Substitutions in a minibinder against a DUF1415 domain-containing protein

The target is a bacterial DUF1415 domain-containing protein.

Target sequence: MVLTVRSWVERTVIRLGLCPFAGKVFREGTIHYQVTAAATEEALLEALAAELGRVEETTLLIHPHVLTEFDAYNAFLDRADALLEALNLTGAYQIASFHPDYRFDQVAPDDPANRTNRSPFPMLHILREDRLGEAIDSYPDVHLIPERNIALMRKLGGAS

Starting binder sequence: MTLEEAVRKMEEYMAGYKGQLPFAMHLIKREFREELAELSEEDVREFWRRARRFIRRQARAPAQ

Predicted complex (target, then binder):
């Protein structure tokens, strides 16, 4: 499972430039890959809370047995954000989302645009705000990343 | 500037944004720095709560 996610980070996220900041942490070996056996939303919140106590750079909390349907996964993100708020961590960490069936609002499920946020397993990407701020400050066109990624995925999907 | 006006402007600025939340929060923080400085700490917390929900909604599947 971890090897599959690591391969996806290298071959999709980094190689296609979907996150221009991922290359450094990947090369440094500072991405923490954590698989949880959580089978309920409550167990996943507990696993998330445990990871928040030990995130040094970035963590991919992989949860293959819960929130396997995207609608429930996306609704859960409000609970994850509420946990950060309850712990007074909203200024310290943020959670990016990845899911096998990721779907943008008002985008067809089979539109290649959705691939920009699709992953091999459901997961919570936990980032330190201070590390992200440093990376973003050195990147001149961060506001264009989503449009560029969508255009790329649509080109690759339409060409194939 | 009121909380409601700040939220309305943020929603207009971020309308249709399809990026991940951490990038969205960075963009909002940069664009609304002066507006947020005029708000109380309680209103700033509520502003960010509404911003996060707004960005998460851009990724929701259509339910109804």
């Amino acid at each position: 499972m971890v090897l599959t996610v690591r391969s996806w980070v290298e071959r999709t996220v980094i190689r296609l430039g979907l996150c221009p900041f991922a290359g450094k942490v990947f090369r440094e070996g500072t991405i923490h890959y954590q698989v949880t056996a959580a089978a309920t939303e409550e167990a996943l919140l507990e696993a998330l809370a445990a990871e928040l106590g030990r995130v040094e750079e970035t963590t991919l909390l992989i949860h293959p047995h819960v929130l396997t349907e995207f609608d429930a996964y996306n609704a859960f993100l409000d609970r994850a954000d509420a946990l950060l708020e309850a712990l007074n961590l909203t200024g310290a960490y943020q959670i990016a989302s990845f899911h096998p069936d990721y779907r943008f609002d008002q985008v067809a499920p089979d539109d290649p645009a959705n691939r920009t946020n699709r992953s091999p397993f459901p997961m919570l990407h936990i980032l330190r705000e201070d590390r992200l701020g440093e990376a973003i400050d050195s990147y001149p066109d961060v506001h264009l990343i989503p449009e560029r990624n969508i255009a790329l995925m649509r080109k690759l999907g339409g060409a194939s | 500037m009121t909380l409601e006006e700040a939220v309305r402007k943020m929603e207009e600025y971020m309308a249709g944004y399809k990026g991940q939340l951490p990038f969205a929060m960075h963009l909002i923080k940069r664009e609304f720095r002066e507006e947020l400085a005029e708000l109380s700490e309680e209103d700033v917390r509520e502003f960010w709560r509404r911003a996060r929900r707004f960005i998460r909604r851009q990724a929701r599947a259509p339910a109804q």

Nothing here rests on measured binding, and every structure and outcome is a computed prediction.

The first trial is Arg52→Leu, and the binder ends up with weaker predicted binding than the starting design, which remains the reference. Position 52 lies in the binder's third helix, where both arginine and leucine rest against the target's Asp81. Since that contact survives, the likely cost is removing a positive charge beside an acidic surface. The binder's Gln20 also trades its hydrogen bonds to target Ser97 for one to the backbone of target Thr116.

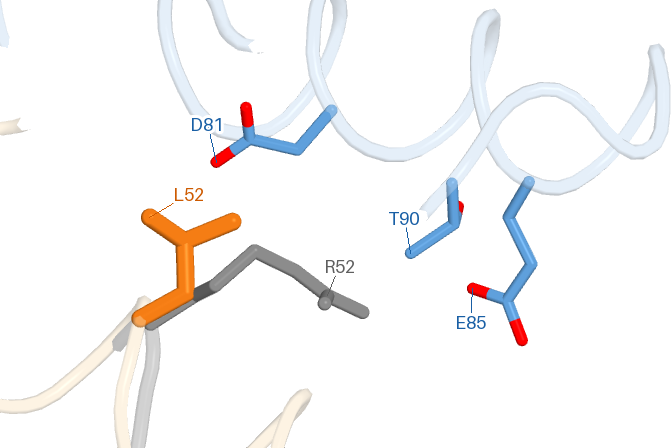
Arg52→Leu is shown with the old side chain in gray, the new one in orange, and target residues Asp81, Glu85 and Thr90 in blue. In every panel, a dashed line is a polar contact in that particular model; the discussion ignores those that don't recur across predictions.

The next trial pairs Pro22→Asp with His26→Phe, and the predicted outcome is a loss of affinity. Both positions are in the binder's second helix. Proline lies against target Gln94, Ala96 and Leu132, whereas aspartate reaches only Leu127. Phenylalanine keeps the histidine's contact with target Ile136 and adds Gly133. A charge in largely nonpolar surroundings is a plausible cause, but the two effects cannot be separated. Neither substitution is kept.

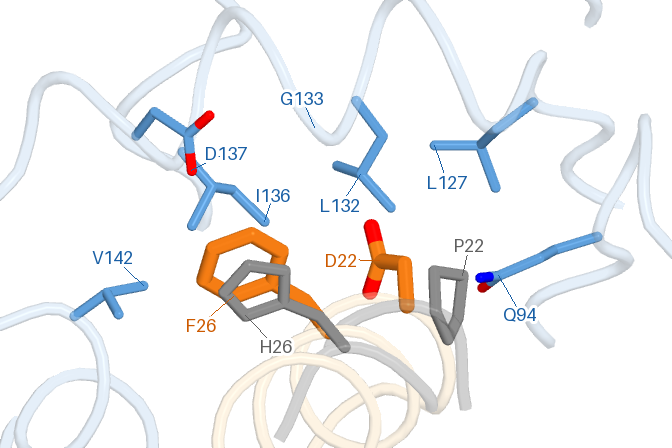
Pro22→Asp and His26→Phe are shown with target residues including Gln94, Leu127, Leu132, Gly133 and Ile136.

Should Phe23→Val and Ala61→Phe be adopted together, the target is expected to be held more tightly. In the binder's second helix, the smaller valine keeps contact with target Ile136 but gives up target Phe21 and Val142. In the binder's C-terminal loop, alanine only grazes the target, while phenylalanine settles against Asn74 and Ala75 on a target helix. The binder's His26 also gains a hydrogen bond to target Asp137. The surface covered by the new ring may explain the gain, though neither substitution is tested alone. This variant becomes the reference.

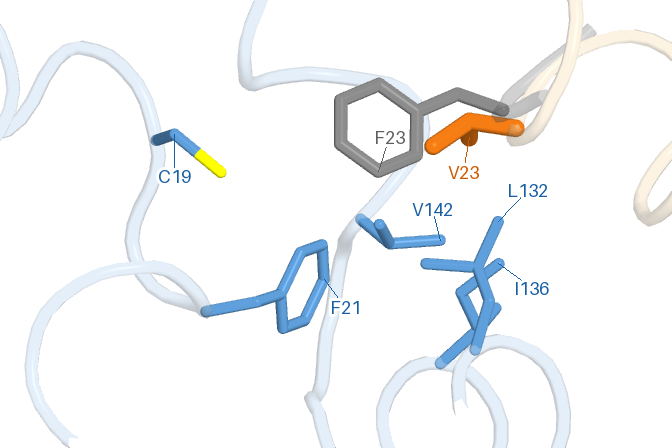
Phe23→Val is shown with target residues including Phe21, Ile136 and Val142.

Our model suggests that Arg56→Tyr greatly hinders recognition of the target. From the binder's third helix, arginine lies along target Leu77, forms a salt bridge with Asp81 and hydrogen-bonds to the backbone of Ile95, bridging a target helix and strand. Tyrosine retains the Leu77 contact and a main-chain hydrogen bond to target Asn74, but loses the salt bridge and the Ile95 bond. Bulk apparently cannot replace a charged hydrogen-bond donor here, and Arg56 stays.

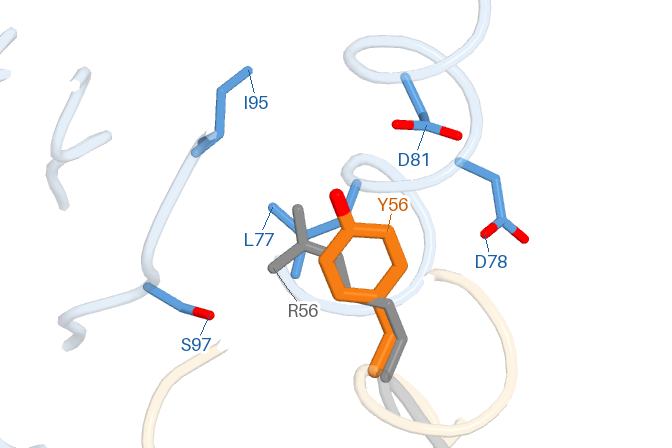
Arg56→Tyr is shown with target residues including Leu77, Asp81 and Ile95.

Relative to the reference, Gln58→Pro is predicted to strongly disfavor complex formation. At the end of the binder's third helix, glutamine makes a backbone-to-backbone hydrogen bond with Asp105 in a target loop. With proline that bond disappears, the residue only brushes the target, and the binder shifts position. Proline has no amide hydrogen and restricts the main chain, either of which could spoil such a pairing. The substitution is dropped.

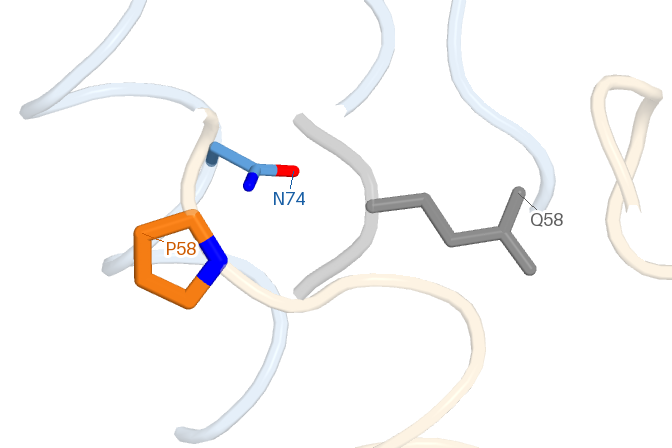
Gln58→Pro is shown near target Asn74, with the old binder laid onto the new pose.

By the model's reckoning, the Arg49→Tyr variant is about as good a binder as the reference. Arginine, in the binder's third helix, forms a salt bridge with target Glu85, while tyrosine finds no lasting partner. The binder's Arg53 meanwhile pairs with target Asp78. That may compensate, or the original bridge may simply contribute little. With no gain, the reference is unchanged.

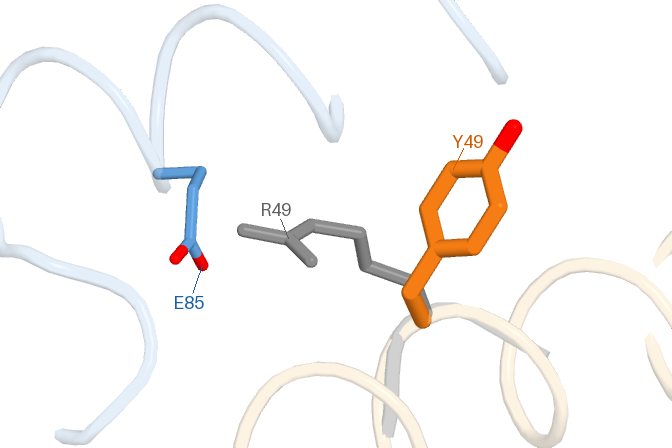
Arg49→Tyr is shown beside target Glu85.

As for Ala59→Leu, the binder ends up with much weaker predicted binding. Alanine, just past the binder's third helix, fits against target Phe70 and Tyr102 while its backbone hydrogen-bonds to Asn74. Leucine keeps that bond and the Tyr102 contact but exchanges Phe70 for Phe104. Farther away, the binder's Gln20 loses its hydrogen bond to target Asn117, and its Val23 leaves target Ile136. The space probably suits a small side chain, with a larger one disturbing how the binder sits. Ala59 is retained.

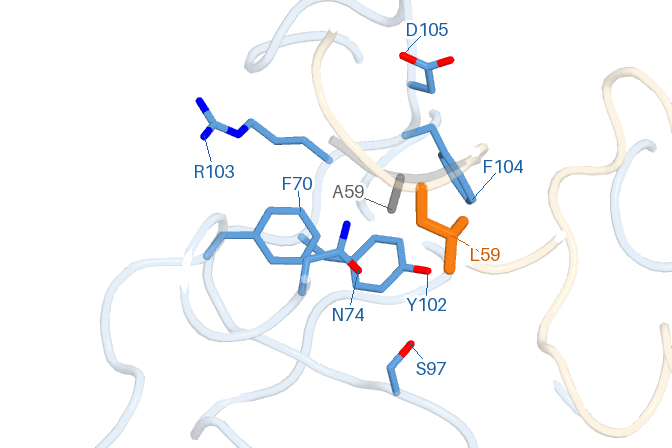
Ala59→Leu is shown with target residues including Phe70, Asn74, Tyr102 and Phe104.

For Arg52→Glu, the predicted outcome is a loss of affinity. In the current reference, Arg52 both touches target Asp81 and forms a salt bridge with target Glu85. Glutamate loses the bridge and brings a negative charge close to Asp81. Together with the leucine result, this suggests that the position benefits from a positive charge, so arginine stays.

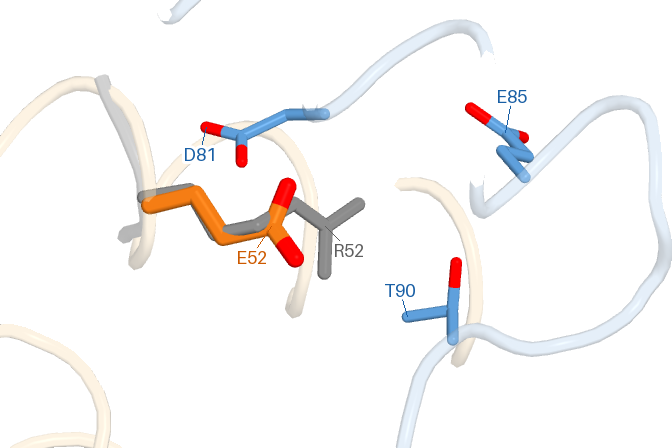
Arg52→Glu is shown with target Asp81, Glu85 and Thr90.

Should Arg56→Asn be adopted, the model expects the target to be held far more weakly. Like tyrosine, asparagine preserves the contact with target Leu77 and the main-chain bond to Asn74, yet loses the Asp81 salt bridge and the hydrogen bond to Ile95. An aromatic ring and a short amide thus give up the same interactions, which implies that the site needs arginine's reach and charge. The reference stands.

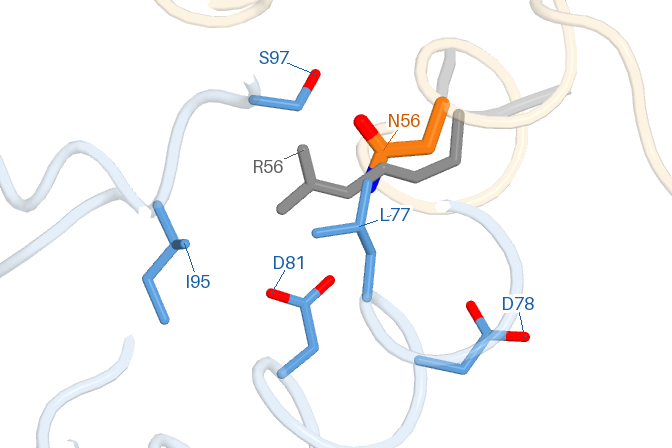
Arg56→Asn is shown with target residues including Leu77, Asp81 and Ile95.

Our model suggests that Pro22→Arg severely hinders recognition of the target. The reference's proline nestles among target Gln94, Ile95, Ala96, Leu127 and Leu132. With arginine, the complex cannot be modelled reliably, so there are no new contacts to interpret. This mostly nonpolar site probably favors a compact, uncharged residue, which would also fit the earlier trial containing aspartate. Proline is kept.

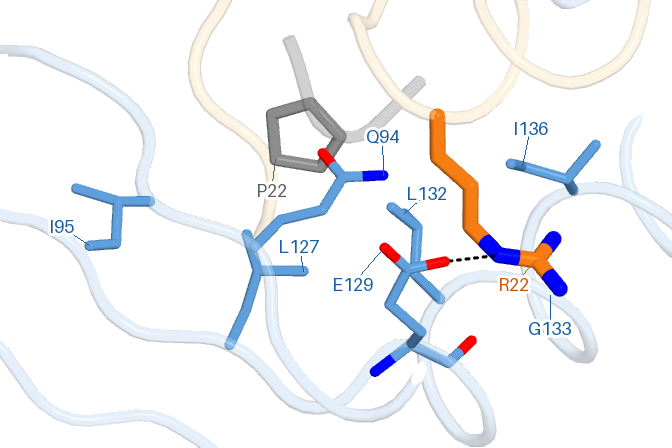
Pro22→Arg is shown with target residues including Gln94, Ile95, Leu127 and Leu132.

Relative to the reference, Arg49→Leu combined with Arg52→Gln seems, in the prediction, to disfavor complex formation. Leucine still touches target Glu85 and glutamine still touches target Asp81, but neither can replace the arginines' salt bridges to Glu85. The single substitutions tried earlier make position 52 the likelier cause, although removing both charges together may matter too. The pair is discarded.

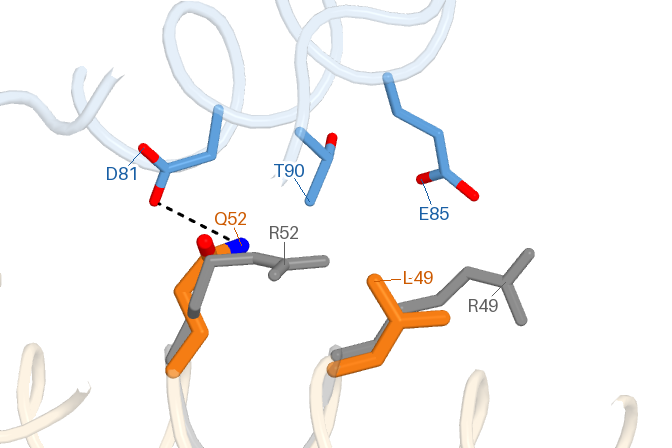
Arg49→Leu and Arg52→Gln are shown with target Asp81, Glu85 and Thr90.

By the model's reckoning, the Leu21→Phe variant is a stronger binder than the reference. At the start of the binder's second helix, leucine hardly reaches the target. Phenylalanine lies against the target strand formed by Gln94, Ile95 and Ala96, so the larger ring presumably fills space that leucine leaves empty. The binder's Lys18 gains contact with target Val107, while its Gln20 loses the hydrogen bonds to target Ser97, which therefore appear expendable. This variant becomes the reference.

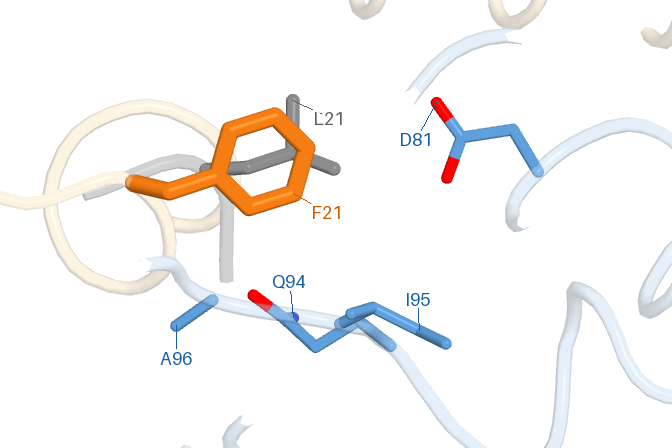
Leu21→Phe is shown with target Asp81, Gln94, Ile95 and Ala96.

As for Lys18→Trp together with Pro62→Arg, the binder ends up with far weaker predicted binding. In the loop before the binder's second helix, tryptophan touches the same target residues as lysine: Phe104, Val107 and Ile150. Near the binder's C-terminus, proline rests on target Asp71 and Ala75, whereas arginine leaves them and only skims the loop around target Asp105. That lost packing could be responsible, as could the bulk or missing charge at position 18. Neither substitution is carried forward.

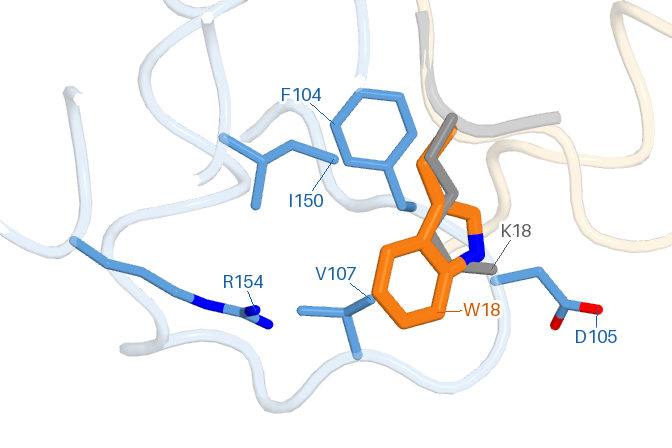
Lys18→Trp is shown with target residues including Phe104, Val107 and Ile150.

For Arg49→His with Pro62→Lys, the predicted outcome is essentially no change in affinity. Histidine replaces the salt bridge to target Glu85 with a hydrogen bond. Lysine stays against target Asp71, adds a backbone-to-backbone hydrogen bond with it, and touches target Ala72 in place of Ala75. Unless opposing effects cancel, both positions tolerate these changes, so proline does not seem essential at 62. The reference remains as it is.

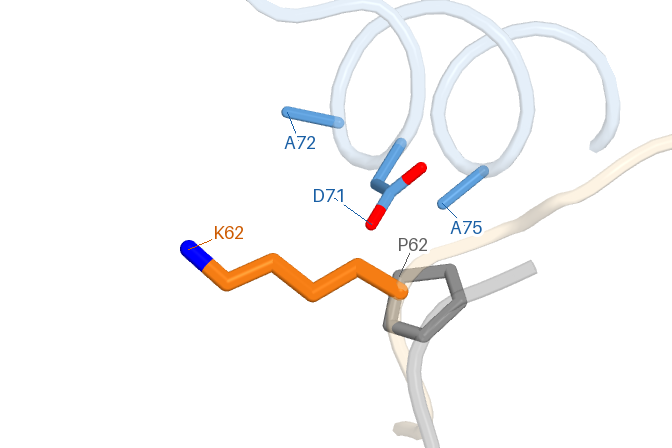
Pro62→Lys is shown with target Asp71, Ala72 and Ala75.

Should Arg30→Glu be adopted, the target is predicted to be held more tightly. Arginine, in the binder's second helix, only grazes target Val142, and glutamate makes no persistent target contact, so the position's own contacts do not explain the gain. Elsewhere, the binder's Val23 gains contact with target Phe21 and Pro146, and its Gln20 with target Cys19. An indirect effect on how the helix sits is possible. This variant becomes the reference.

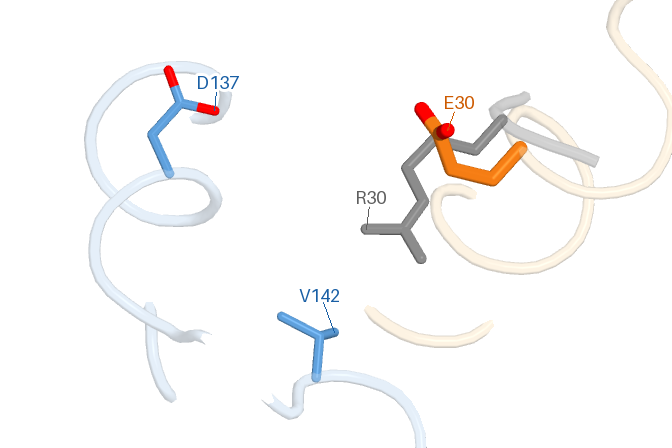
Arg30→Glu is shown with target Asp137 and Val142.

Our model suggests that Met25→Asp greatly hinders recognition of the target. Methionine, also in the binder's second helix, lies against target Gln94. Aspartate keeps that contact and even adds a hydrogen bond, but it places a negative charge near target Glu129. Repulsion and the cost of stripping water from a carboxylate probably outweigh the new bond. Met25 stays.

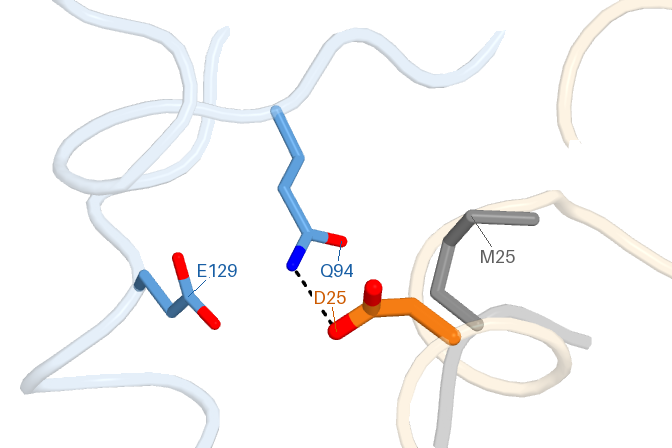
Met25→Asp is shown with target Gln94 and Glu129.

Relative to the reference, Lys18→Glu with Arg52→Ile is predicted to strongly disfavor complex formation. The original lysine lies against target Phe104, Val107 and Ile150, and the arginine against target Asp81. The variant yields no trustworthy arrangement of the complex, so its contacts are unknown. Both substitutions remove a positive charge facing an acidic target, which may explain the result, but their shares cannot be assigned. Neither is kept.

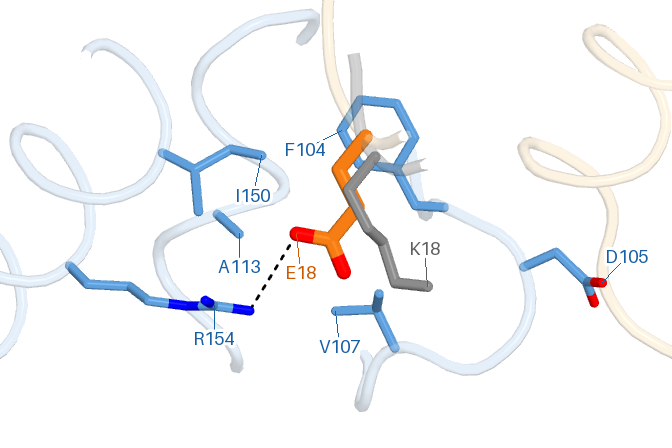
Lys18→Glu is shown with target residues including Phe104, Asp105, Val107 and Ile150.

The best design overall carries Leu21→Phe, Phe23→Val, Arg30→Glu and Ala61→Phe. It is predicted to bind far better than the starting design, and its interface is modelled with confidence.

Final binder sequence: MTLEEAVRKMEEYMAGYKGQFPVAMHLIKEEFREELAELSEEDVREFWRRARRFIRRQARFPAQ

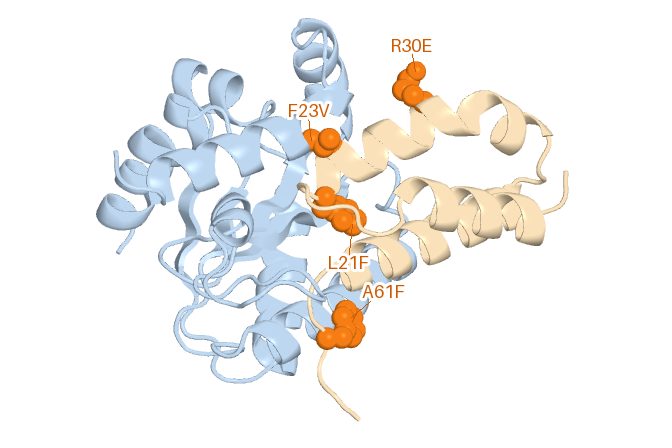
The final complex is shown with the target in pale blue, the binder in pale orange, and side chains that differ from the start as orange spheres.

The predictions favor a binder that presents positive charge to the target's acidic helix. Arginine at binder position 56 matters most there, reaching target Asp81 and the Ile95 backbone. Arginine is also preferred at 52, while 49 is more permissive. Just beyond, the predictions favor a backbone at 58 that can pair with target Asp105 and a small side chain at 59 against target Phe70 and Tyr102.

Along the target's Gln94–Ala96 strand, the predictions favor nonpolar packing, with phenylalanine at binder position 21, compact proline at 22 and methionine at 25. Valine at 23 and phenylalanine at 61 are supported only as a pair, and glutamate at 30 helps for no clear reason. Lysine at 18 is worth retaining, although it is never changed alone. The changes to avoid, on these predictions, are charge at 22, acidic side chains at 25 or 52, loss of arginine at 56, proline at 58 and added bulk at 59.